Designing a minibinder against the ATP synthase epsilon chain

The surface this binder covers on the ATP synthase epsilon chain is made mostly of beta strands and the loops between them, with a helix off to one side. It mixes hydrophobic side chains with polar and charged ones. The binder is a helical protein of 72 residues.

Target sequence: MARTPFQVEILSPEGEVFNDEVEMLSTRTAVGSIGVLANHQPLLALLEPAELRLYRSESDVLTFAQGEGYLQMSGNHALVLVDEVYERDQIDVGDLRERLRKVEERLSSAEDDSEEQRTAQREQRRFEAFIKMAEGPSGS

Starting binder: DEEEEEELEEELEVLKEGLEKLAEKIARQKGPELAENLRRMFERFERYRGNDLEAQIRFYKRQIRFLRRQLQ

Here is the predicted structure of the unmutated complex.
Amino acid sequence: MARTPFQVEILSPEGEVFNDEVEMLSTRTAVGSIGVLANHQPLLALLEPAELRLYRSESDVLTFAQGEGYLQMSGNHALVLVDEVYERDQIDVGDLRERLRKVEERLSSAEDDSEEQRTAQREQRRFEAFIKMAEGPSGS
Amino acid sequence: DEEEEEELEEELEVLKEGLEKLAEKIARQKGPELAENLRRMFERFERYRGNDLEAQIRFYKRQIRFLRRQLQ
């Protein structure tokens, strides 16, 4: 049975990444995995760096690597605001490994409980998650 | 043209003030961690699409509308 579609929009600071109808959105929030269908109650959830899947149908699934952000659901419209996002096929692992090396250097010199340490830790988690997704099993 | 740009910048500042007031309400109703993370995301989106002031205004209006719904 086909599910009712709803609009999903993905934005990054550089602009719009996706804007189309889907039947389901799944991702990981700060409190666990979530699946969103049409007519979901209003929602504001914190997103962790993770896989974001958009199901346009049972067999048509778009997969993104998402960074930290927010999932906003209201009015049968989901808005995904993220600090960095790529389609899975467009992940540049070499670039991410270089960025990860640099952030690990920043961590080794950052003062405990500093904003620099917190920022570097967030970036490290993001880069590690994106690399894991790019090098892991396809389609998952 | 310069007069229009100043009007858009003023509108944007008013919207940013409104958004911060909503974030304060979210901190009280839903917790300070959520509000802090929202503020961080707003800072990342401050220059949404570079210097396209109209896009930034539409973005902030949209966020204000959504957050008001979340509070009641």

At the outset, the binder's second helix lies over the target's Leu46, Tyr70, Leu81 and Pro13, while its third helix reaches Glu9, Gln72 and Ser74. Each mutant is built on the best design so far, the template, and compared with it. All structures here are models, and every verdict on binding comes from a predicted score for the interface, with nothing measured.

The first mutant combines L34A and R44E, and computed binding goes down sharply. In the template, the binder's Leu34 rests on the target's Leu44 and Leu46, and its Arg44 hydrogen-bonds to the backbone of Asp83. Alanine offers less hydrophobic surface, and glutamate would put a negative charge beside an aspartate. The mutant cannot be placed reliably, so neither explanation can be checked.

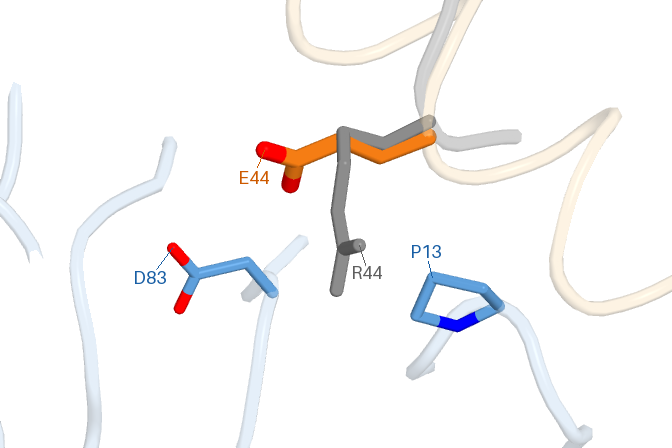
R44E near the target's Pro13 and Asp83, with the old side chain in gray, the new one in orange and target residues in blue. Each close-up shows one of several predicted models, with close polar atoms joined by dashes; some don't hold up in repeat predictions, and the text doesn't count them.

Y48K, in the second helix, brings a predicted gain. The binder's Tyr48 lies against the target's Pro13 and Gly15. Lysine keeps the Pro13 contact and adds a salt bridge to Glu14, which probably suits this acidic loop better than a neutral ring does. A few contacts come and go elsewhere, and this mutant becomes the template.

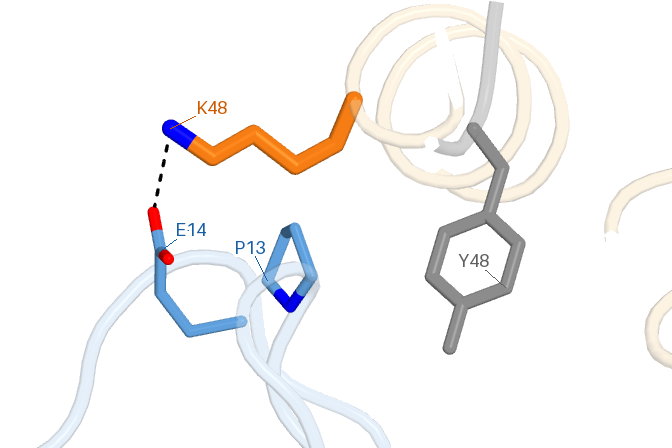
Y48K beside the target's Pro13 and Glu14.

With E33D and R40Q, the design is far inferior by the score. The template's Glu33 touches the target's Leu46, and its Arg40 forms a salt bridge with Glu68 despite lying against the similarly charged Arg122. Aspartate has less reach and glutamine has no charge to offer Glu68. Either could matter, but no trustworthy model of the complex emerges.

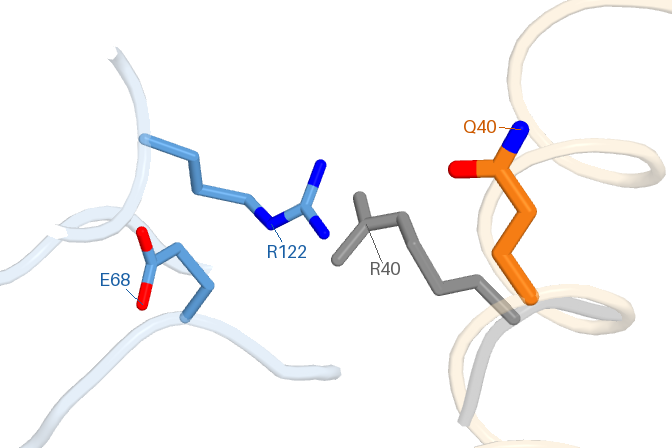
R40Q with the target's Glu68 and Arg122.

The trio E9R, R62K and Q70I underperforms in silico. The binder's position 9 stays off the interface. Lys62 gives up arginine's salt bridge with the target's Glu9 and pairs with Glu68, close to Arg122. Ile70 trades a hydrogen bond to the Leu43 backbone for contacts with Pro13, Leu81, Val82 and Asp83. Such distant new partners suggest that the binder has shifted, so the result may say little about each side chain.

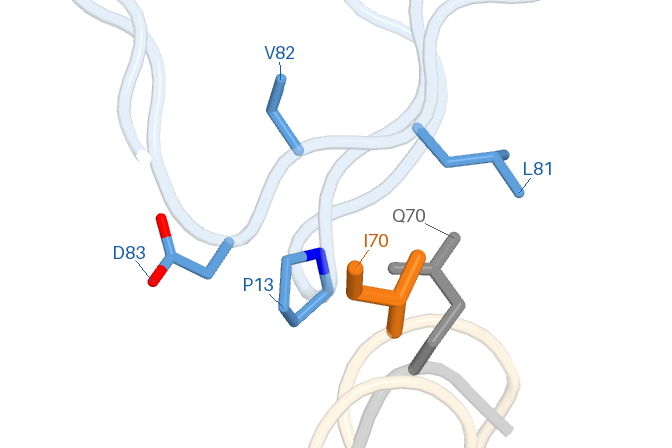
Q70I with the target's Pro13, Leu81, Val82 and Asp83.

N37F on its own causes a large predicted loss. The ring keeps asparagine's contacts with the target's Leu46 and Gly69 and adds Glu68 and Tyr70. However, the binder's Met41, one turn away, loses Gly69 and Tyr70, and its Arg44 loses the hydrogen bond to Asp83. In this setting, the bulkier residue seems to make room at its neighbors' expense.

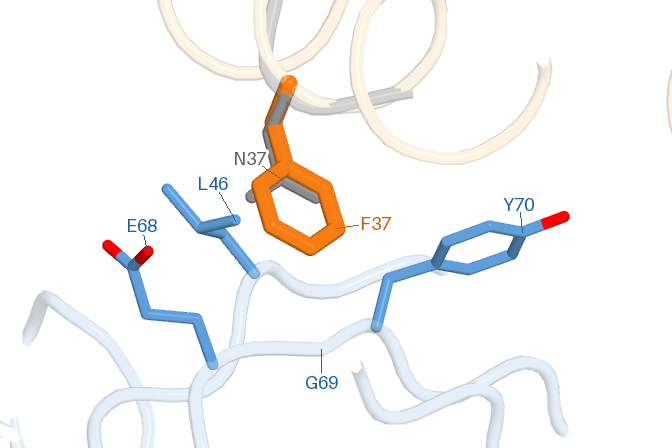
N37F among the target's Leu46, Glu68, Gly69 and Tyr70.

Pairing M41L with Q63I sends computed binding steeply down. The template's Met41 spans the target's Gly69, Tyr70, Leu81, Val82 and Asp83, while Gln63 leans on Leu81. Both replacements are branched and may fit this patch less easily, although the mutant's position is too uncertain to tell.

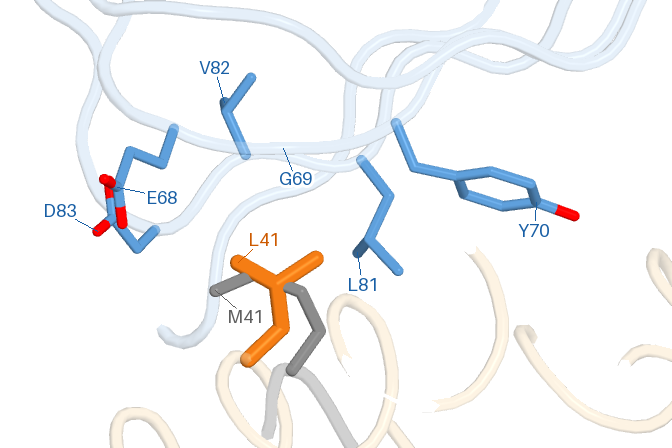
M41L with the target's Glu68, Gly69, Tyr70, Leu81, Val82 and Asp83.

A mutant carrying N37F, M41F, R49H and F59I is superior by the score. The binder's Phe41 moves away from methionine's Gly69 and Tyr70 contacts to cover the target's Leu11, Ser12, Pro13, Leu81 and Val82. Phe37 takes that vacated ground and extends from Leu46 to Val82. His49 hydrogen-bonds to the backbone of Pro13 and Glu14, where arginine only grazed Pro13, and Ile59 meets Leu11 in place of Leu81.

N37F hurt when alone, so a plausible reading is that the two rings share the hydrophobic surface better than phenylalanine and methionine did. No single change can claim the credit, and all four enter the template.

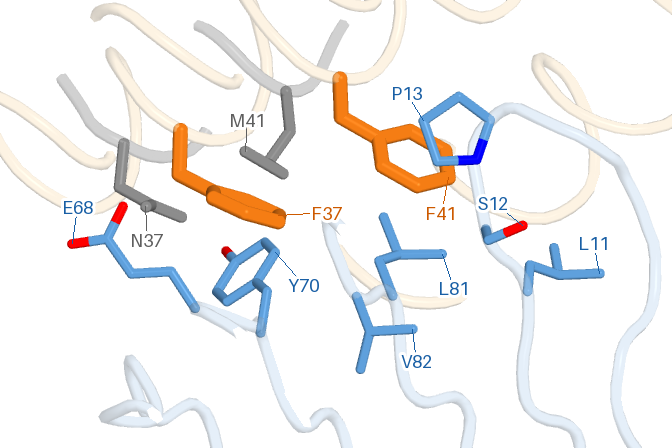
M41F and N37F over the target's Leu11, Ser12, Pro13, Glu68, Tyr70, Leu81 and Val82.

R40A, R62E, Q63N and F66T together produce a heavy predicted loss. The binder's Ala40 leaves the target's Glu68 without its salt bridge, and Glu62 turns an attraction to Glu9 into a likely repulsion. Thr66 still touches Gln72 but misses His77 and Leu79, which phenylalanine covered. Asn63 preserves the hydrogen bond to Gln72, so the other three changes are the more visible suspects.

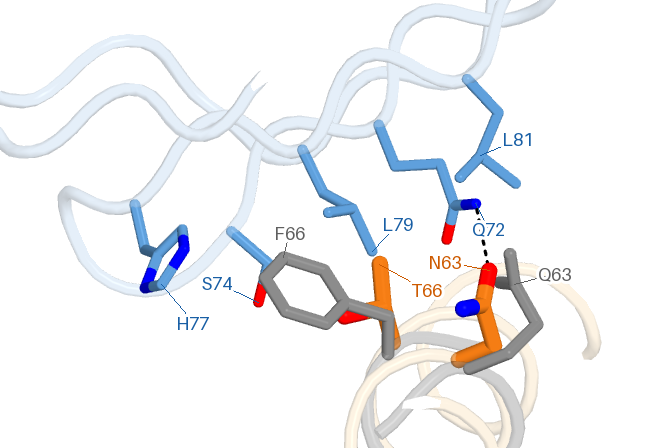
F66T and Q63N near the target's Gln72, Ser74, His77, Leu79 and Leu81.

The combination of F42E, R62F and F66I underperforms badly in silico. The binder's Phe62 retains the target's Leu79 but cannot pair with Glu9, and Ile66 merely brushes Leu44 and Gln72. Glu42 gives up a faint contact with Leu81. The third helix again loses both a positive charge and the ring at 66, which may explain the similar result.

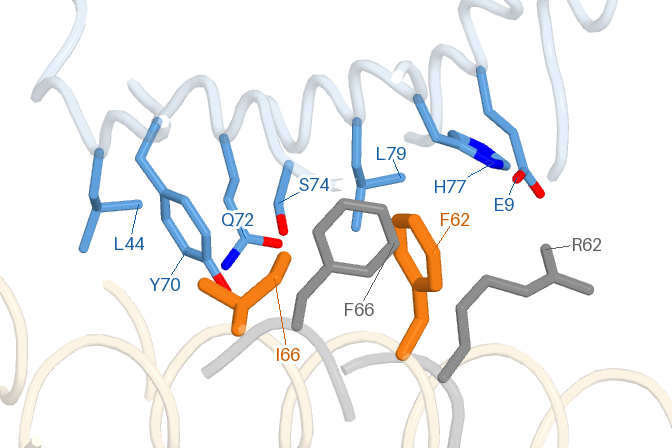
F66I and R62F with the target's Glu9, Leu44, Tyr70, Gln72, Ser74, His77 and Leu79.

Computed binding goes up with L34A and R62K. The binder's Ala34 stays against the target's Tyr70 and lets go of Leu46. Lys62 reproduces arginine's contacts with Glu9 and Leu79, salt bridge included. These contacts do not explain the improvement. Both changes appeared earlier in losing mutants, a reminder that context matters, and both now join the template.

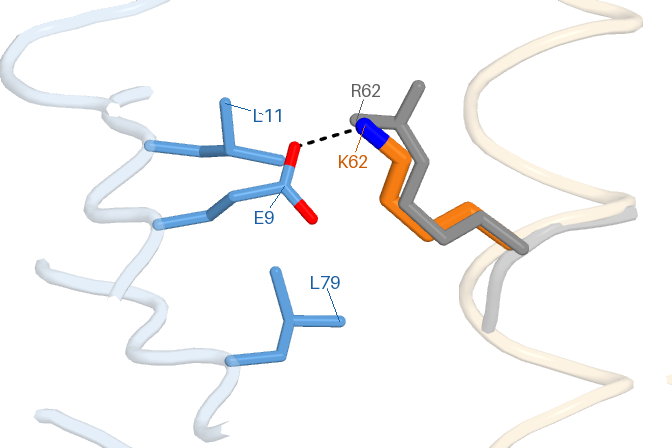
R62K beside the target's Glu9, Leu11 and Leu79.

K30Y with F41L is markedly inferior by the score. The binder's Tyr30 touches the target's Leu44 just as lysine did. Leu41, however, reaches only Leu81 and Asp83, abandoning Leu11, Ser12, Pro13 and Val82, and the neighboring Phe37 slips off Leu81 and Val82. Leucine appears too small to stand in for the ring.

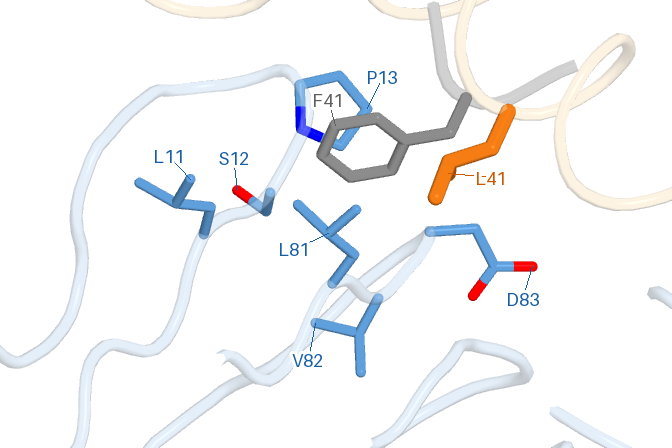
F41L with the target's Leu11, Ser12, Pro13, Leu81, Val82 and Asp83.

A large predicted loss follows L38R and Q63N. The binder's Arg38 keeps leucine's contact with the target's Tyr70 and even adds a hydrogen bond to it. Asn63 loses the hydrogen bond to Gln72, and Phe37 comes away from Leu46. A charge beside the hydrophobic patch may be costly. So may the shorter amide, though asparagine did reach Gln72 in an earlier mutant.

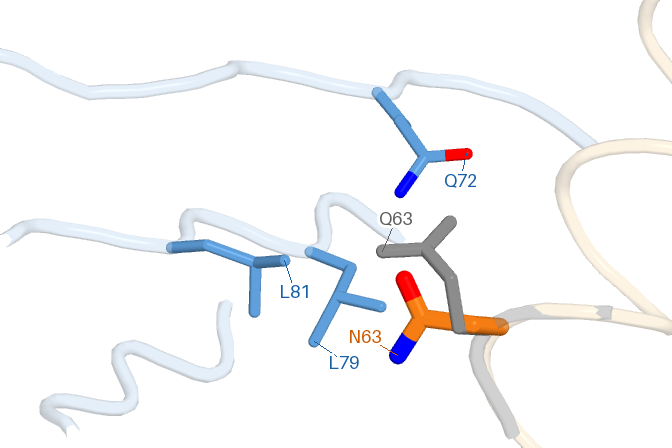
Q63N near the target's Gln72, Leu79 and Leu81.

When H49I, K62L and L67T are made together, computed binding falls a long way. In the template, His49 bonds to the backbone of the target's Pro13 and Glu14, Lys62 pairs with Glu9, and Leu67 skims Leu44, Tyr70 and Gln72. Isoleucine and leucine side chains can make no such polar interactions. That is a likely cause, but the mutant has no dependable placement to confirm it.

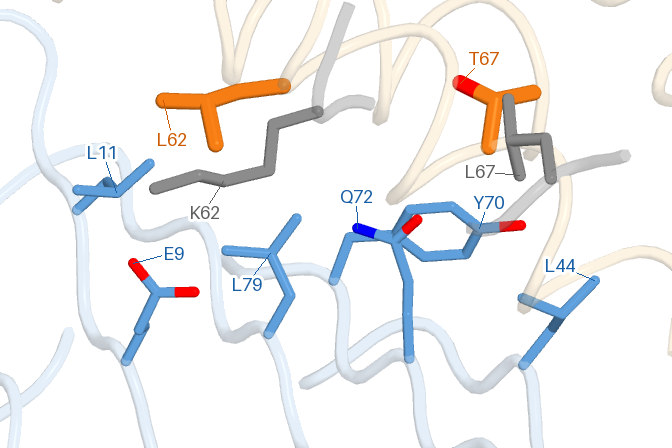
K62L and L67T with the target's Glu9, Leu11, Leu44, Tyr70, Gln72 and Leu79.

The mutant with E33Q, R40K, F41L and Q70M underperforms by a wide margin in silico. It alters the binder's light touch on Leu46, its salt bridge to Glu68, its central ring and its hydrogen bonds to the backbone of Leu43 and Met73. The new contacts cannot be modelled with confidence. Leucine at 41 is a recurring suspect, though it never appears alone.

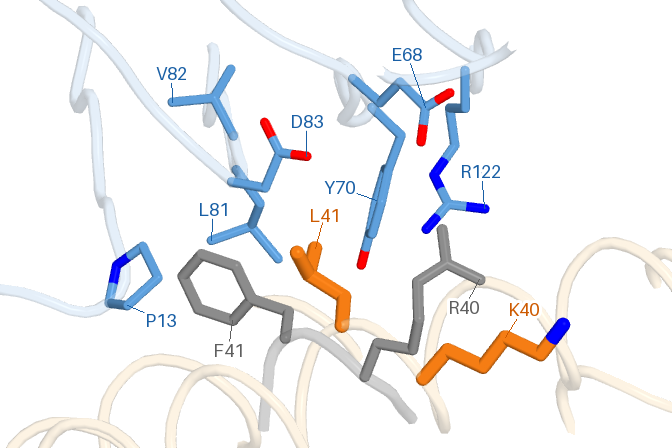
F41L and R40K with the target's Pro13, Glu68, Tyr70, Leu81, Val82, Asp83 and Arg122.

The single change F41H is much inferior by the score. The binder's His41 holds on to the target's Ser12, Pro13 and Leu81 but loses Leu11 and Val82. With nothing else altered, this is direct evidence for phenylalanine here. A smaller, more polar ring presumably makes a poor partner for these hydrophobic side chains.

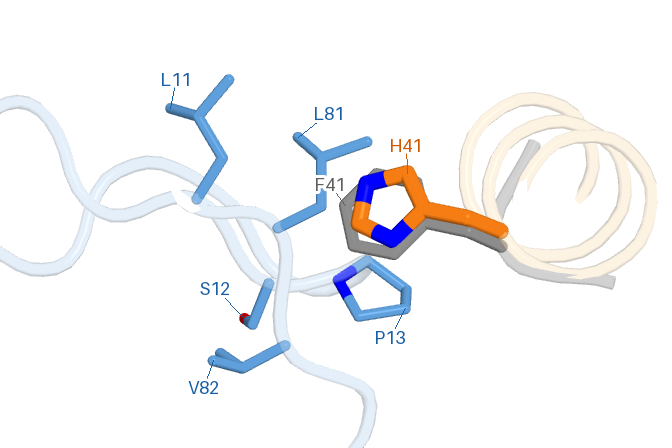
F41H over the target's Leu11, Ser12, Pro13, Leu81 and Val82.

G50P, R69L and Q70I yield a predicted gain. The binder's Pro50 sits in a loop clear of the target, and Leu69 grazes Ser74 as arginine did. Ile70 sacrifices the backbone hydrogen bonds to Leu43 and Met73 but nestles among Pro42, Leu44, Gln72, Met73 and Ser74, staying in glutamine's neighborhood as it did not in the earlier Q70I mutant. Hydrophobic contact there may help, as may a stiffer loop, and the effects cannot be separated. All three changes are kept.

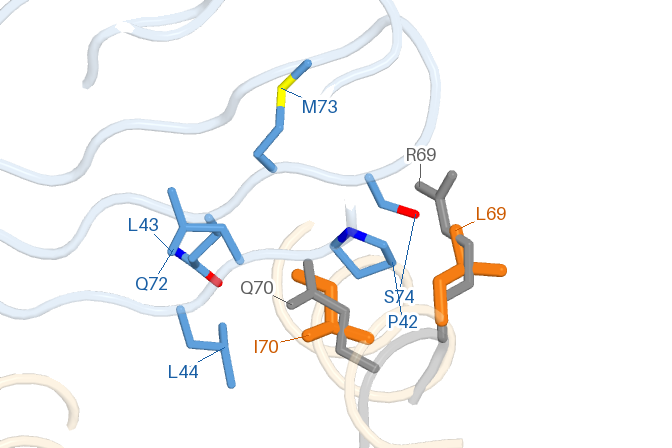
Q70I and R69L near the target's Pro42, Leu43, Leu44, Gln72, Met73 and Ser74.

That mutant is the best design overall, far superior to the start by the score and with a confidently modelled interface. It carries L34A, N37F, M41F, Y48K, R49H, G50P, F59I, R62K, R69L and Q70I.

Final binder: DEEEEEELEEELEVLKEGLEKLAEKIARQKGPEAAEFLRRFFERFERKHPNDLEAQIRIYKKQIRFLRLILQ

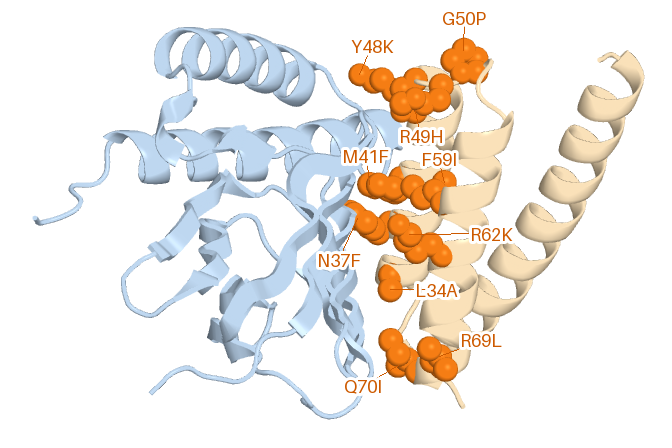
The whole final complex, with the target in pale blue, the binder in pale orange and side chains that differ from the start as orange spheres.

For this target, the predictions favor a hydrophobic center with polar partners around it. The binder's Phe41 covers the target's Leu11, Pro13, Leu81 and Val82, and Phe37 beside it covers Leu46 through contacts that continue onto Tyr70 and Val82. Ala34 and Leu38 also meet Tyr70. On the third helix, a ring at 66 covers His77 and Leu79, while hydrophobic residues at 67, 70 and 71 gather around Leu44.

At the rim, the favored design places Lys48 by the target's Glu14, Arg40 by Glu68, and a positive charge at 62 by Glu9. Arg44 and His49 hydrogen-bond to the target's backbone, and Gln63 to Gln72. Of these, only Lys48 is supported by a change made alone.

The predictions argue against histidine at 41, probably leucine there too, and against introducing Phe37 by itself beside Met41. On the weaker evidence of combined changes, they also discourage removing or reversing the rim's positive charges, replacing the ring at 66 with a smaller residue, and putting arginine at 38.